# Side-chain swaps in a minibinder against a CheX-like protein

The target was a chemotaxis phosphatase CheX-like domain-containing protein from unclassified Deltaproteobacteria.

Target sequence: MKTKIEKALEEATISTFEDICFMYPVPELKDIQKNLKLEAAAEVKYRGEFTGKLLIETRGGLFSAIAANILSNDSPGSRQKKDALGEIANIICGNIVPYLGLGGRGYKIESPKSLNKDELLKQKSQAKPLAKVTLNFNQGRVDVKFFVDDNSAAKEKKG

Starting binder sequence: SREEDIELLEELGSLLEEVLGPDSVERYARWFEQFARSGNPEVARERIREAIRALLERKEARRR

Computed backbone of the complex, before any changes:
């Protein structure tokens, strides 16, 4: 069973990839793609009544594919790829924050930050996400995780 | 060729409508703009072919 916010994260992630990246999720990866290595990640922090972050992780060829599709360019540069992933993360985060209350009023979403593999591994050992989504594409895989800081999350159940 | 590109885009447009629903006109228009602005047409064609493959896979999964 998926929570309301987890369903919202799934819908926002699907819509962003379909409408912005022109990429359409497929039901499952083939066996050879199940062991795709982490390629790149980005983080977007938000603050307001609650604070937290959204983490997006790309595997296989998806990091390159996102930028290539947005720019119609098969050889996007490193900065272009990082900017495209950050933009995707920012859009998804903006669509999720309203589910934390007040329709998202009073929240500020900070500029995206690219994460290297060491930074990402450090974050994966810390907190459990409030919601997570995995989408499969023929080009690769994306994992999106949404976090609310513990102090804020302790009061979440009322409203 | 131009005729082949038109056929490719028409196939994509039909699948967008069938799989994603009636708001496909805006999706098709965005695809057309991306194709028209592409600095490398073969890359753009491959992206359309991949979108067609993915939409067909979703269509087939619904029919099972």
């Amino acid at each position: 069973m998926k929570t309301k916010i987890e369903k919202a994260l799934e819908e926002a992630t699907i819509s962003t990839f379909e409408d912005i990246c022109f990429m359409y999720p497929v039901p499952e990866l083939k066996d050879i793609q199940k062991n795709l290595k982490l390629e790149a990640a980005a983080e977007v922090k938000y603050r307001g009544e609650f604070t937290g972050k959204l983490l997006i992780e790309t595997r296989g060829g998806l990091f390159s594919a996102i930028a290539a599709n947005i720019l119609s360019n098969d050889s996007p540069g490193s900065r272009q790829k990082k900017d495209a992933l950050g933009e995707i993360a920012n859009i998804i985060c903006g669509n999720i924050v309203p589910y934390l209350g007040l329709g998202g009023r009073g929240y500020k979403i900070e500029s995206p930050k690219s994460l290297n593999k060491d930074e990402l591994l450090k974050q994966k050992s810390q907190a459990k996400p409030l919601a997570k989504v995995t989408l499969n594409f023929n080009q690769g895989r994306v994992d999106v995780k949404f976090f609310v800081d513990d102090n804020s999350a302790a009061k979440e159940k009322k409203g | 060729s131009r005729e082949e590109d038109i056929e490719l885009l028409e196939e994509l447009g039909s699948l967008l409508e069938e799989v994603l629903g009636p708001d496909s006109v805006e999706r098709y228009a965005r695809w057309f703009e991306q194709f028209a602005r592409s600095g490398n047409p073969e890359v753009a064609r491959e992206r359309i072919r991949e979108a067609i493959r993915a939409l067909l896979e979703r269509k087939e999964a619904r029919r099972r």

Every structure and outcome described here was computed, and none was measured in the laboratory.

## Trial 1: R30F and Q34S

Swapping R30F and Q34S into the binder's second helix reduced predicted binding. Arg30 had formed a salt bridge with the target's Asp19, Gln34 had hydrogen-bonded to the target's Ser72, and both had rested against its Phe22. The variant could not be placed reliably. Losing the charge and shortening the polar side chain may both have mattered, and the starting design was retained.

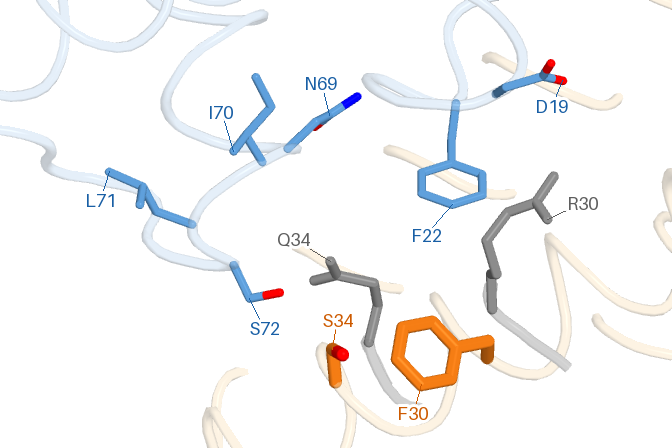
Q34S and R30F near target Asp19, Phe22 and Ser72, with old side chains gray, new ones orange and target residues blue. The close-ups each come from a single predicted structure, whose polar contacts are dashed; the discussion ignores those that don't recur across predictions.

## Trial 2: W31H and E46R

With W31H and E46R, predicted binding improved. His31, in the second helix, preserved tryptophan's contacts with the target's Phe22 and Tyr24, including the hydrogen bond to Tyr24. In the third helix, Glu46 had lacked a stable partner, whereas Arg46 formed a salt bridge with the target's Asp74. The binder's Arg27 also gained one with the target's Glu18, although some contacts elsewhere were lost. Better charge matching was a plausible explanation, but neither swap was tested alone. Both were carried forward.

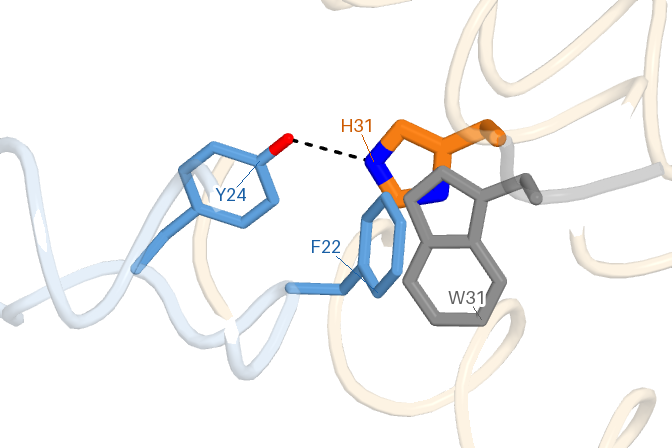
W31H beside target Phe22 and Tyr24.

## Trial 3: E50L and R58Y

The third-helix pair E50L and R58Y sharply reduced predicted binding. Glu50 had hydrogen-bonded to the target's Asn138 and touched its Gln139, while Arg58 had paired with its Glu18. No trustworthy arrangement emerged for the variant. Leucine in a polar setting or a bulky ring at position 58 could have been responsible, and both swaps were dropped.

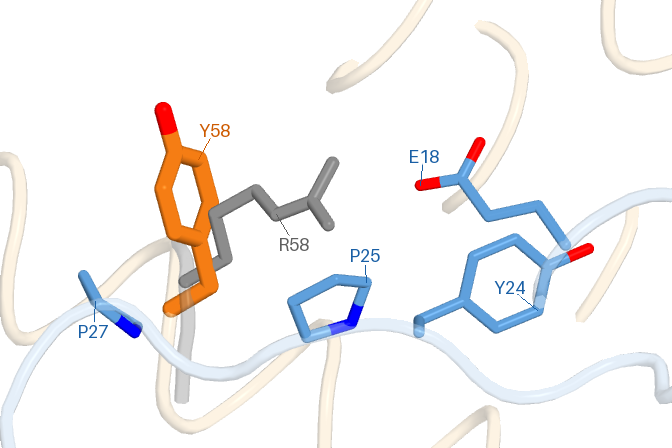
R58Y near target Glu18, Tyr24, Pro25 and Pro27, with the variant laid onto the earlier design's pose.

## Trial 4: V43T and A61V

Predicted binding was essentially unchanged by V43T and A61V, both in the third helix. Threonine, similar in shape to valine, stayed against the target loop from Ser72 to Asp74 and added a hydrogen bond to Asp74. Val61 touched the target's Pro27, as alanine had. The extra bond brought no evident net benefit, and the best design so far stood.

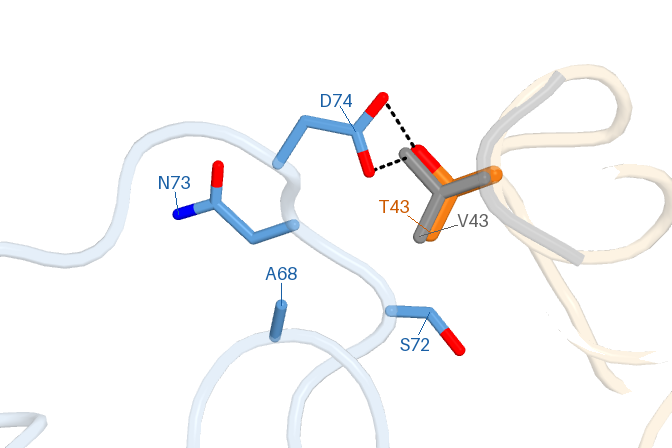
V43T among target Ala68, Ser72, Asn73 and Asp74.

## Trial 5: V43T and R47M

Combining V43T with R47M improved predicted binding. Thr43 again hydrogen-bonded to the target's Asp74. One helical turn along, Met47 kept arginine's contacts with the target's Phe22 and Asn69 but gave up a hydrogen bond to the Asn69 backbone, while the binder's Arg46 gained a bond to that residue. A flexible, uncharged side chain may have suited the Phe22 ring better. Trial 4 pointed toward R47M as the more influential swap without isolating it, and both were kept.

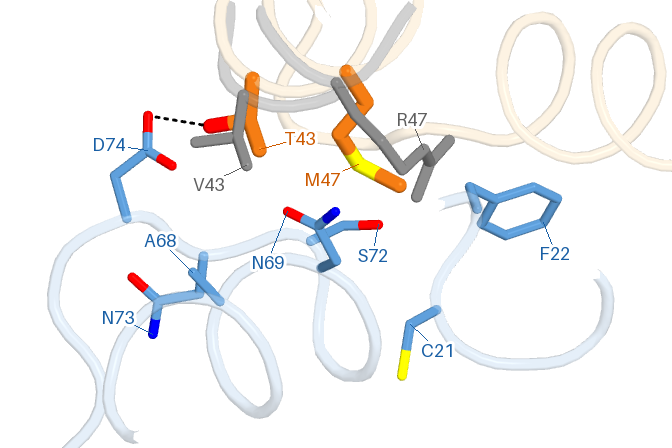
V43T and R47M near target Phe22, Asn69, Ser72 and Asp74.

## Trial 6: E50D and E57Q

Two conservative third-helix swaps, E50D and E57Q, improved predicted binding. Glu50 had by then been hydrogen-bonding to the target's Gln139, which the shorter aspartate only grazed. Gln57 reproduced glutamate's contact with the target's Val26 and its hydrogen bond to Asn138. The contacts did not explain the gain, though removing a negative charge may have helped against this acidic site. The variant became the best design so far.

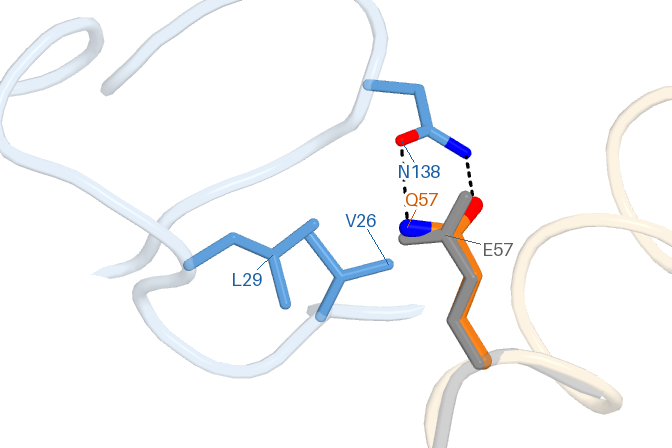
E57Q beside target Val26, Leu29 and Asn138.

## Trial 7: Q34A and R53S

Introducing Q34A and R53S left predicted binding about the same. Ala34 still touched the target's Phe22 but could not hydrogen-bond to its Ser72. The binder's Ser38 took up a bond to Ser72, perhaps compensating. Position 53, in the third helix, only brushed the target's Asn138 with either side chain. Neither swap was adopted.

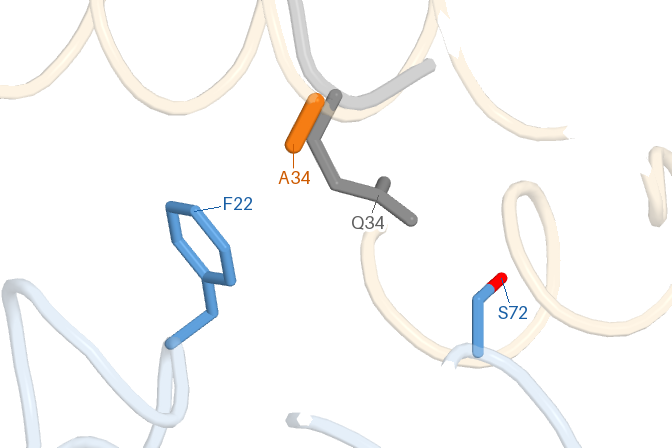
Q34A beside target Phe22 and Ser72.

## Trial 8: H31Q and R46K

Predicted binding was greatly reduced by H31Q and R46K. Gln31 remained against the target's Phe22 but lost both the packing and the hydrogen bond to Tyr24. Lys46 found no lasting partner, whereas arginine had engaged the target's Asn69 and Asp74. The results suggested that polarity and charge alone could not replace histidine's ring and arginine's longer, branched tip, although the two effects could not be separated. The pair was discarded.

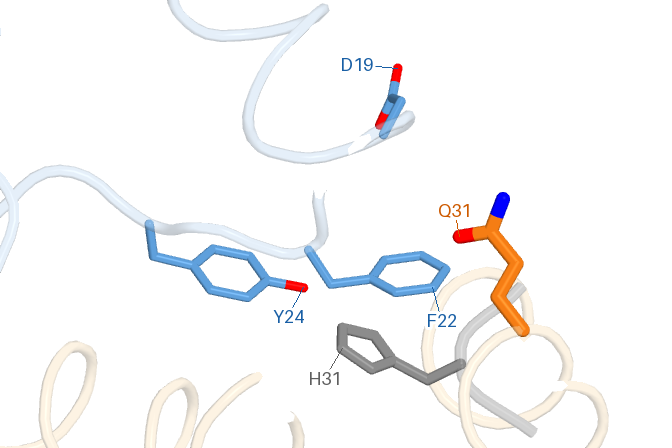
H31Q near target Asp19, Phe22 and Tyr24.

## Trial 9: E26R and Q34A

The second-helix swaps E26R and Q34A made no appreciable difference to predicted binding. Glu26 had made no consistent contact, and Arg26 formed a salt bridge with the target's Asp19. Ala34 again lost the bond to the target's Ser72, and the binder's Ser38 again supplied one. The new bridge may have added little because the binder's Arg27 already paired with Asp19. Neither swap was carried forward.

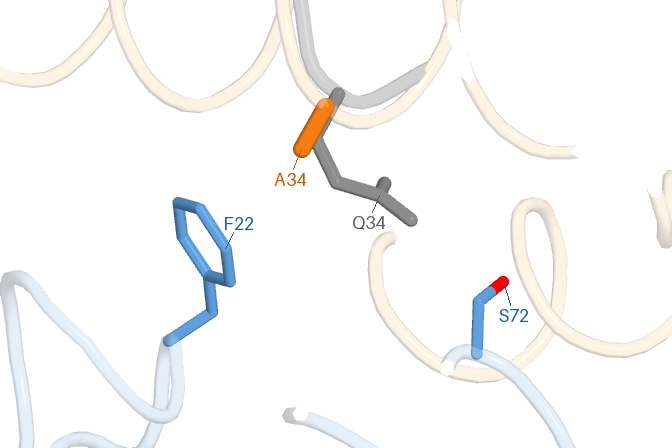
Q34A next to target Phe22 and Ser72.

## Trial 10: Q57M and R58T

After Q57M and R58T, predicted binding was effectively unchanged. Met57 held the contact with the target's Val26 without the hydrogen bond to Asn138. Thr58 surrendered the salt bridge with the target's Glu18 and hydrogen-bonded to the backbone of its Pro25. This end of the third helix therefore appeared able to do without either original polar interaction. The best design so far was retained.

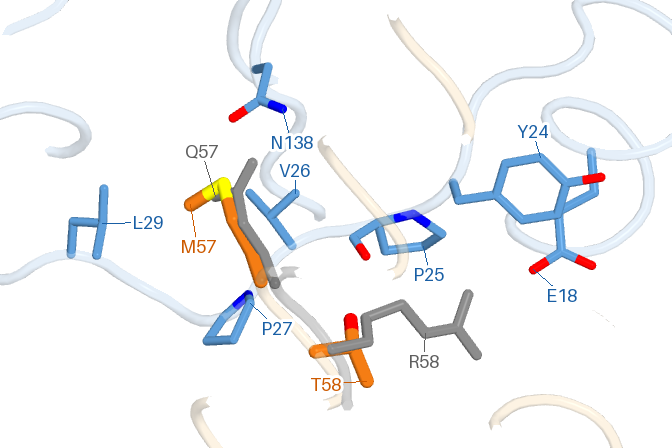
R58T and Q57M near target Glu18, Pro25, Val26 and Asn138.

## Trial 11: R30D and A51D

R30D and A51D together reduced predicted binding severely. Arg30 had lain against the target's Asp19 and Phe22, and Ala51, in the third helix, against its Tyr24. The variant's position on the target was uncertain. In the earlier arrangement, one aspartate would have approached a like charge and the other would have crowded an aromatic ring, probably at the cost of shedding its surrounding water. Both were rejected.

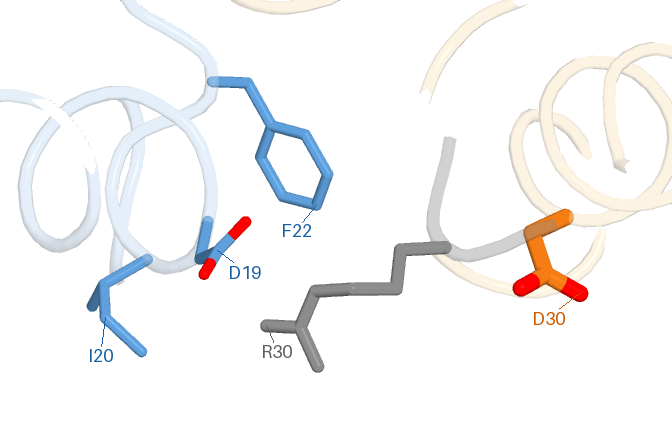
R30D near target Asp19, Ile20 and Phe22, with the variant laid onto the earlier design's pose.

## Trial 12: R30L and H31F

The neighbouring swaps R30L and H31F led to much reduced predicted binding. The binder settled in a different orientation, with Leu30 against the target's Ile20 and Phe31 against its Ile70, in place of the contacts with Asp19, Phe22 and Tyr24. Phenylalanine offered a ring but no side-chain hydrogen bond, and leucine offered no charge, so the polar groups may have helped to fix the original orientation. The variant was set aside.

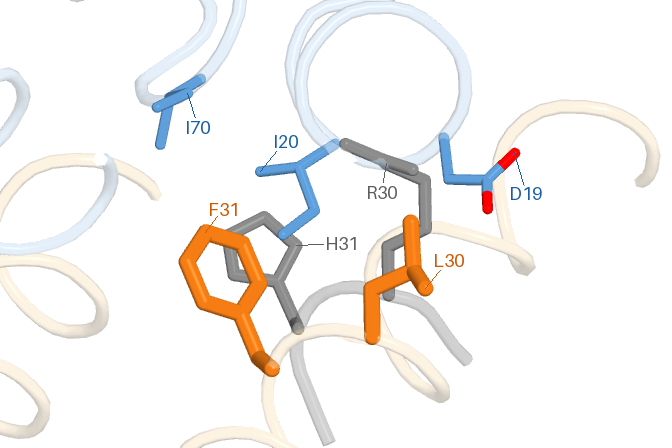
H31F and R30L near target Asp19, Ile20 and Ile70, with the old binder laid onto the new pose.

## Trial 13: H31L and A54E

With H31L and A54E, predicted binding was heavily reduced. His31 and Ala54 had met the target's Tyr24 from the second and third helices, respectively, and the variant yielded no dependable model of the complex. Leucine could not supply histidine's hydrogen bond, and glutamate brought bulk and charge where a methyl group had fitted. Either could have disrupted the fit around Tyr24, and neither was kept.

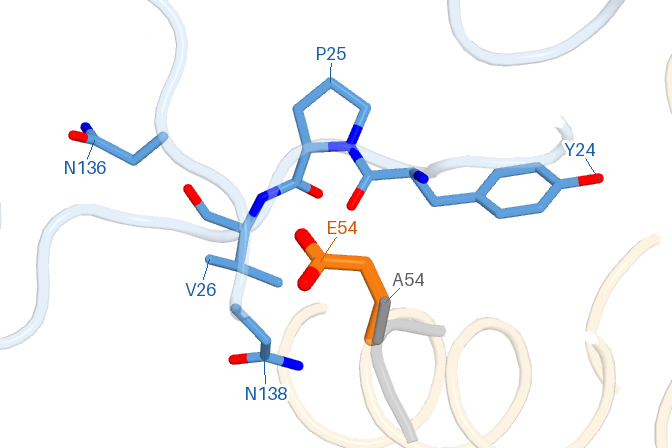
A54E near target Tyr24, Pro25, Val26 and Asn138, with the variant laid onto the earlier design's pose.

## Trial 14: R46K and M47S

Pairing R46K with M47S reduced predicted binding. As in trial 8, lysine failed to maintain arginine's links to the target's Asn69 and Asp74. Ser47 hydrogen-bonded to Asn69 but no longer reached the target's Phe22. The new bond apparently did not make up for the lost salt bridge and nonpolar contact, so Arg46 and Met47 stayed.

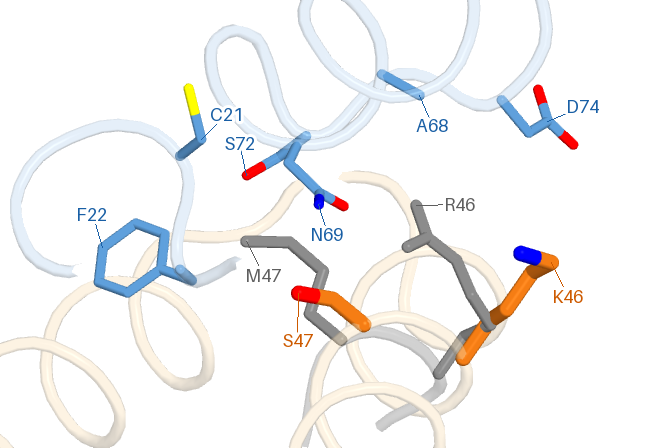
M47S and R46K near target Phe22, Asn69 and Asp74.

## Trial 15: L20E and R27V

Predicted binding was reduced when L20E and R27V were introduced. Leu20, in the first helix, had only skimmed the target's Tyr24; Glu20 leaned on that ring but brought a negative charge close to the target's Glu18. Val27, in the second helix, still touched Tyr24 but lost arginine's salt bridges with Glu18 and Asp19. Both swaps probably worsened the charge match, and both were abandoned.

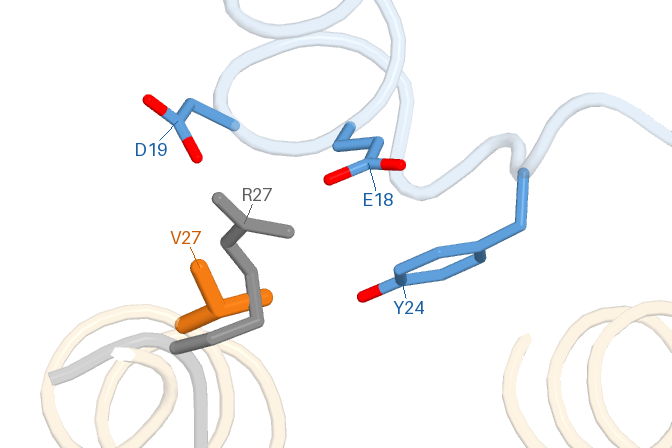
R27V near target Glu18, Asp19 and Tyr24.

## Trial 16: N40H and R58K

N40H and R58K left predicted binding much as it was. In the loop between the binder's second and third helices, His40 rested on the target's Asn73, which asparagine had scarcely reached. Lys58, like threonine earlier, traded the Glu18 salt bridge for a hydrogen bond to the target's Pro25 backbone, again suggesting that the bridge was dispensable. Neither swap was taken up.

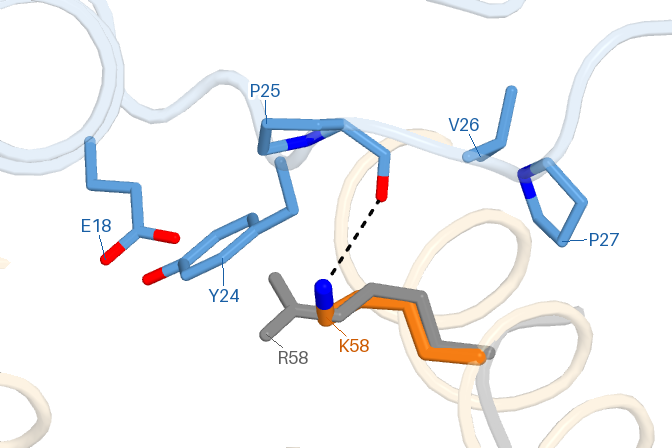
R58K near target Glu18, Tyr24, Pro25 and Pro27.

## The final design

The overall best design came from trial 6 and carried W31H, V43T, E46R, R47M, E50D and E57Q. Its predicted binding was greatly improved over the start, and its interface was modelled with confidence.

Final binder sequence: SREEDIELLEELGSLLEEVLGPDSVERYARHFEQFARSGNPETARRMIRDAIRALLQRKEARRR

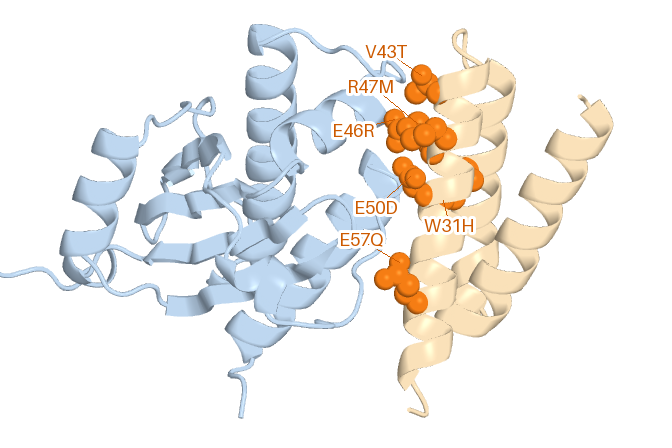
The whole final complex, with the target pale blue, the binder pale orange and side chains that differ from the start shown as orange spheres.

## What the target wants from a binder

The predictions favored a close fit around the target's aromatic loop residues Phe22 and Tyr24, although paired swaps left individual contributions uncertain. Binder position 31 was best served by a ring able to hydrogen-bond, with histidine in the best design. Long, nonpolar Met47 suited Phe22, while small Ala51 and Ala54, together with Leu16 and Leu55, surrounded Tyr24.

On either side, the predictions favored arginine: at binder positions 27 and 30 beside the target's Glu18 and Asp19, and at 46 beside its Asn69 and Asp74, which Thr43 also hydrogen-bonded. Asp50 and Gln57 accompanied a gain, for unclear reasons. Positions 26, 34, 40, 53, 57, 58 and 61 tolerated at least some substitutions, and extra polar contacts did not always help.

The predictions argued against acidic residues at binder positions 20, 30, 51 and 54, removing arginine from 27 or 30, lysine at 46, serine at 47, the E50L and R58Y pair, and side chains at 31 that lacked either the ring or the hydrogen bond.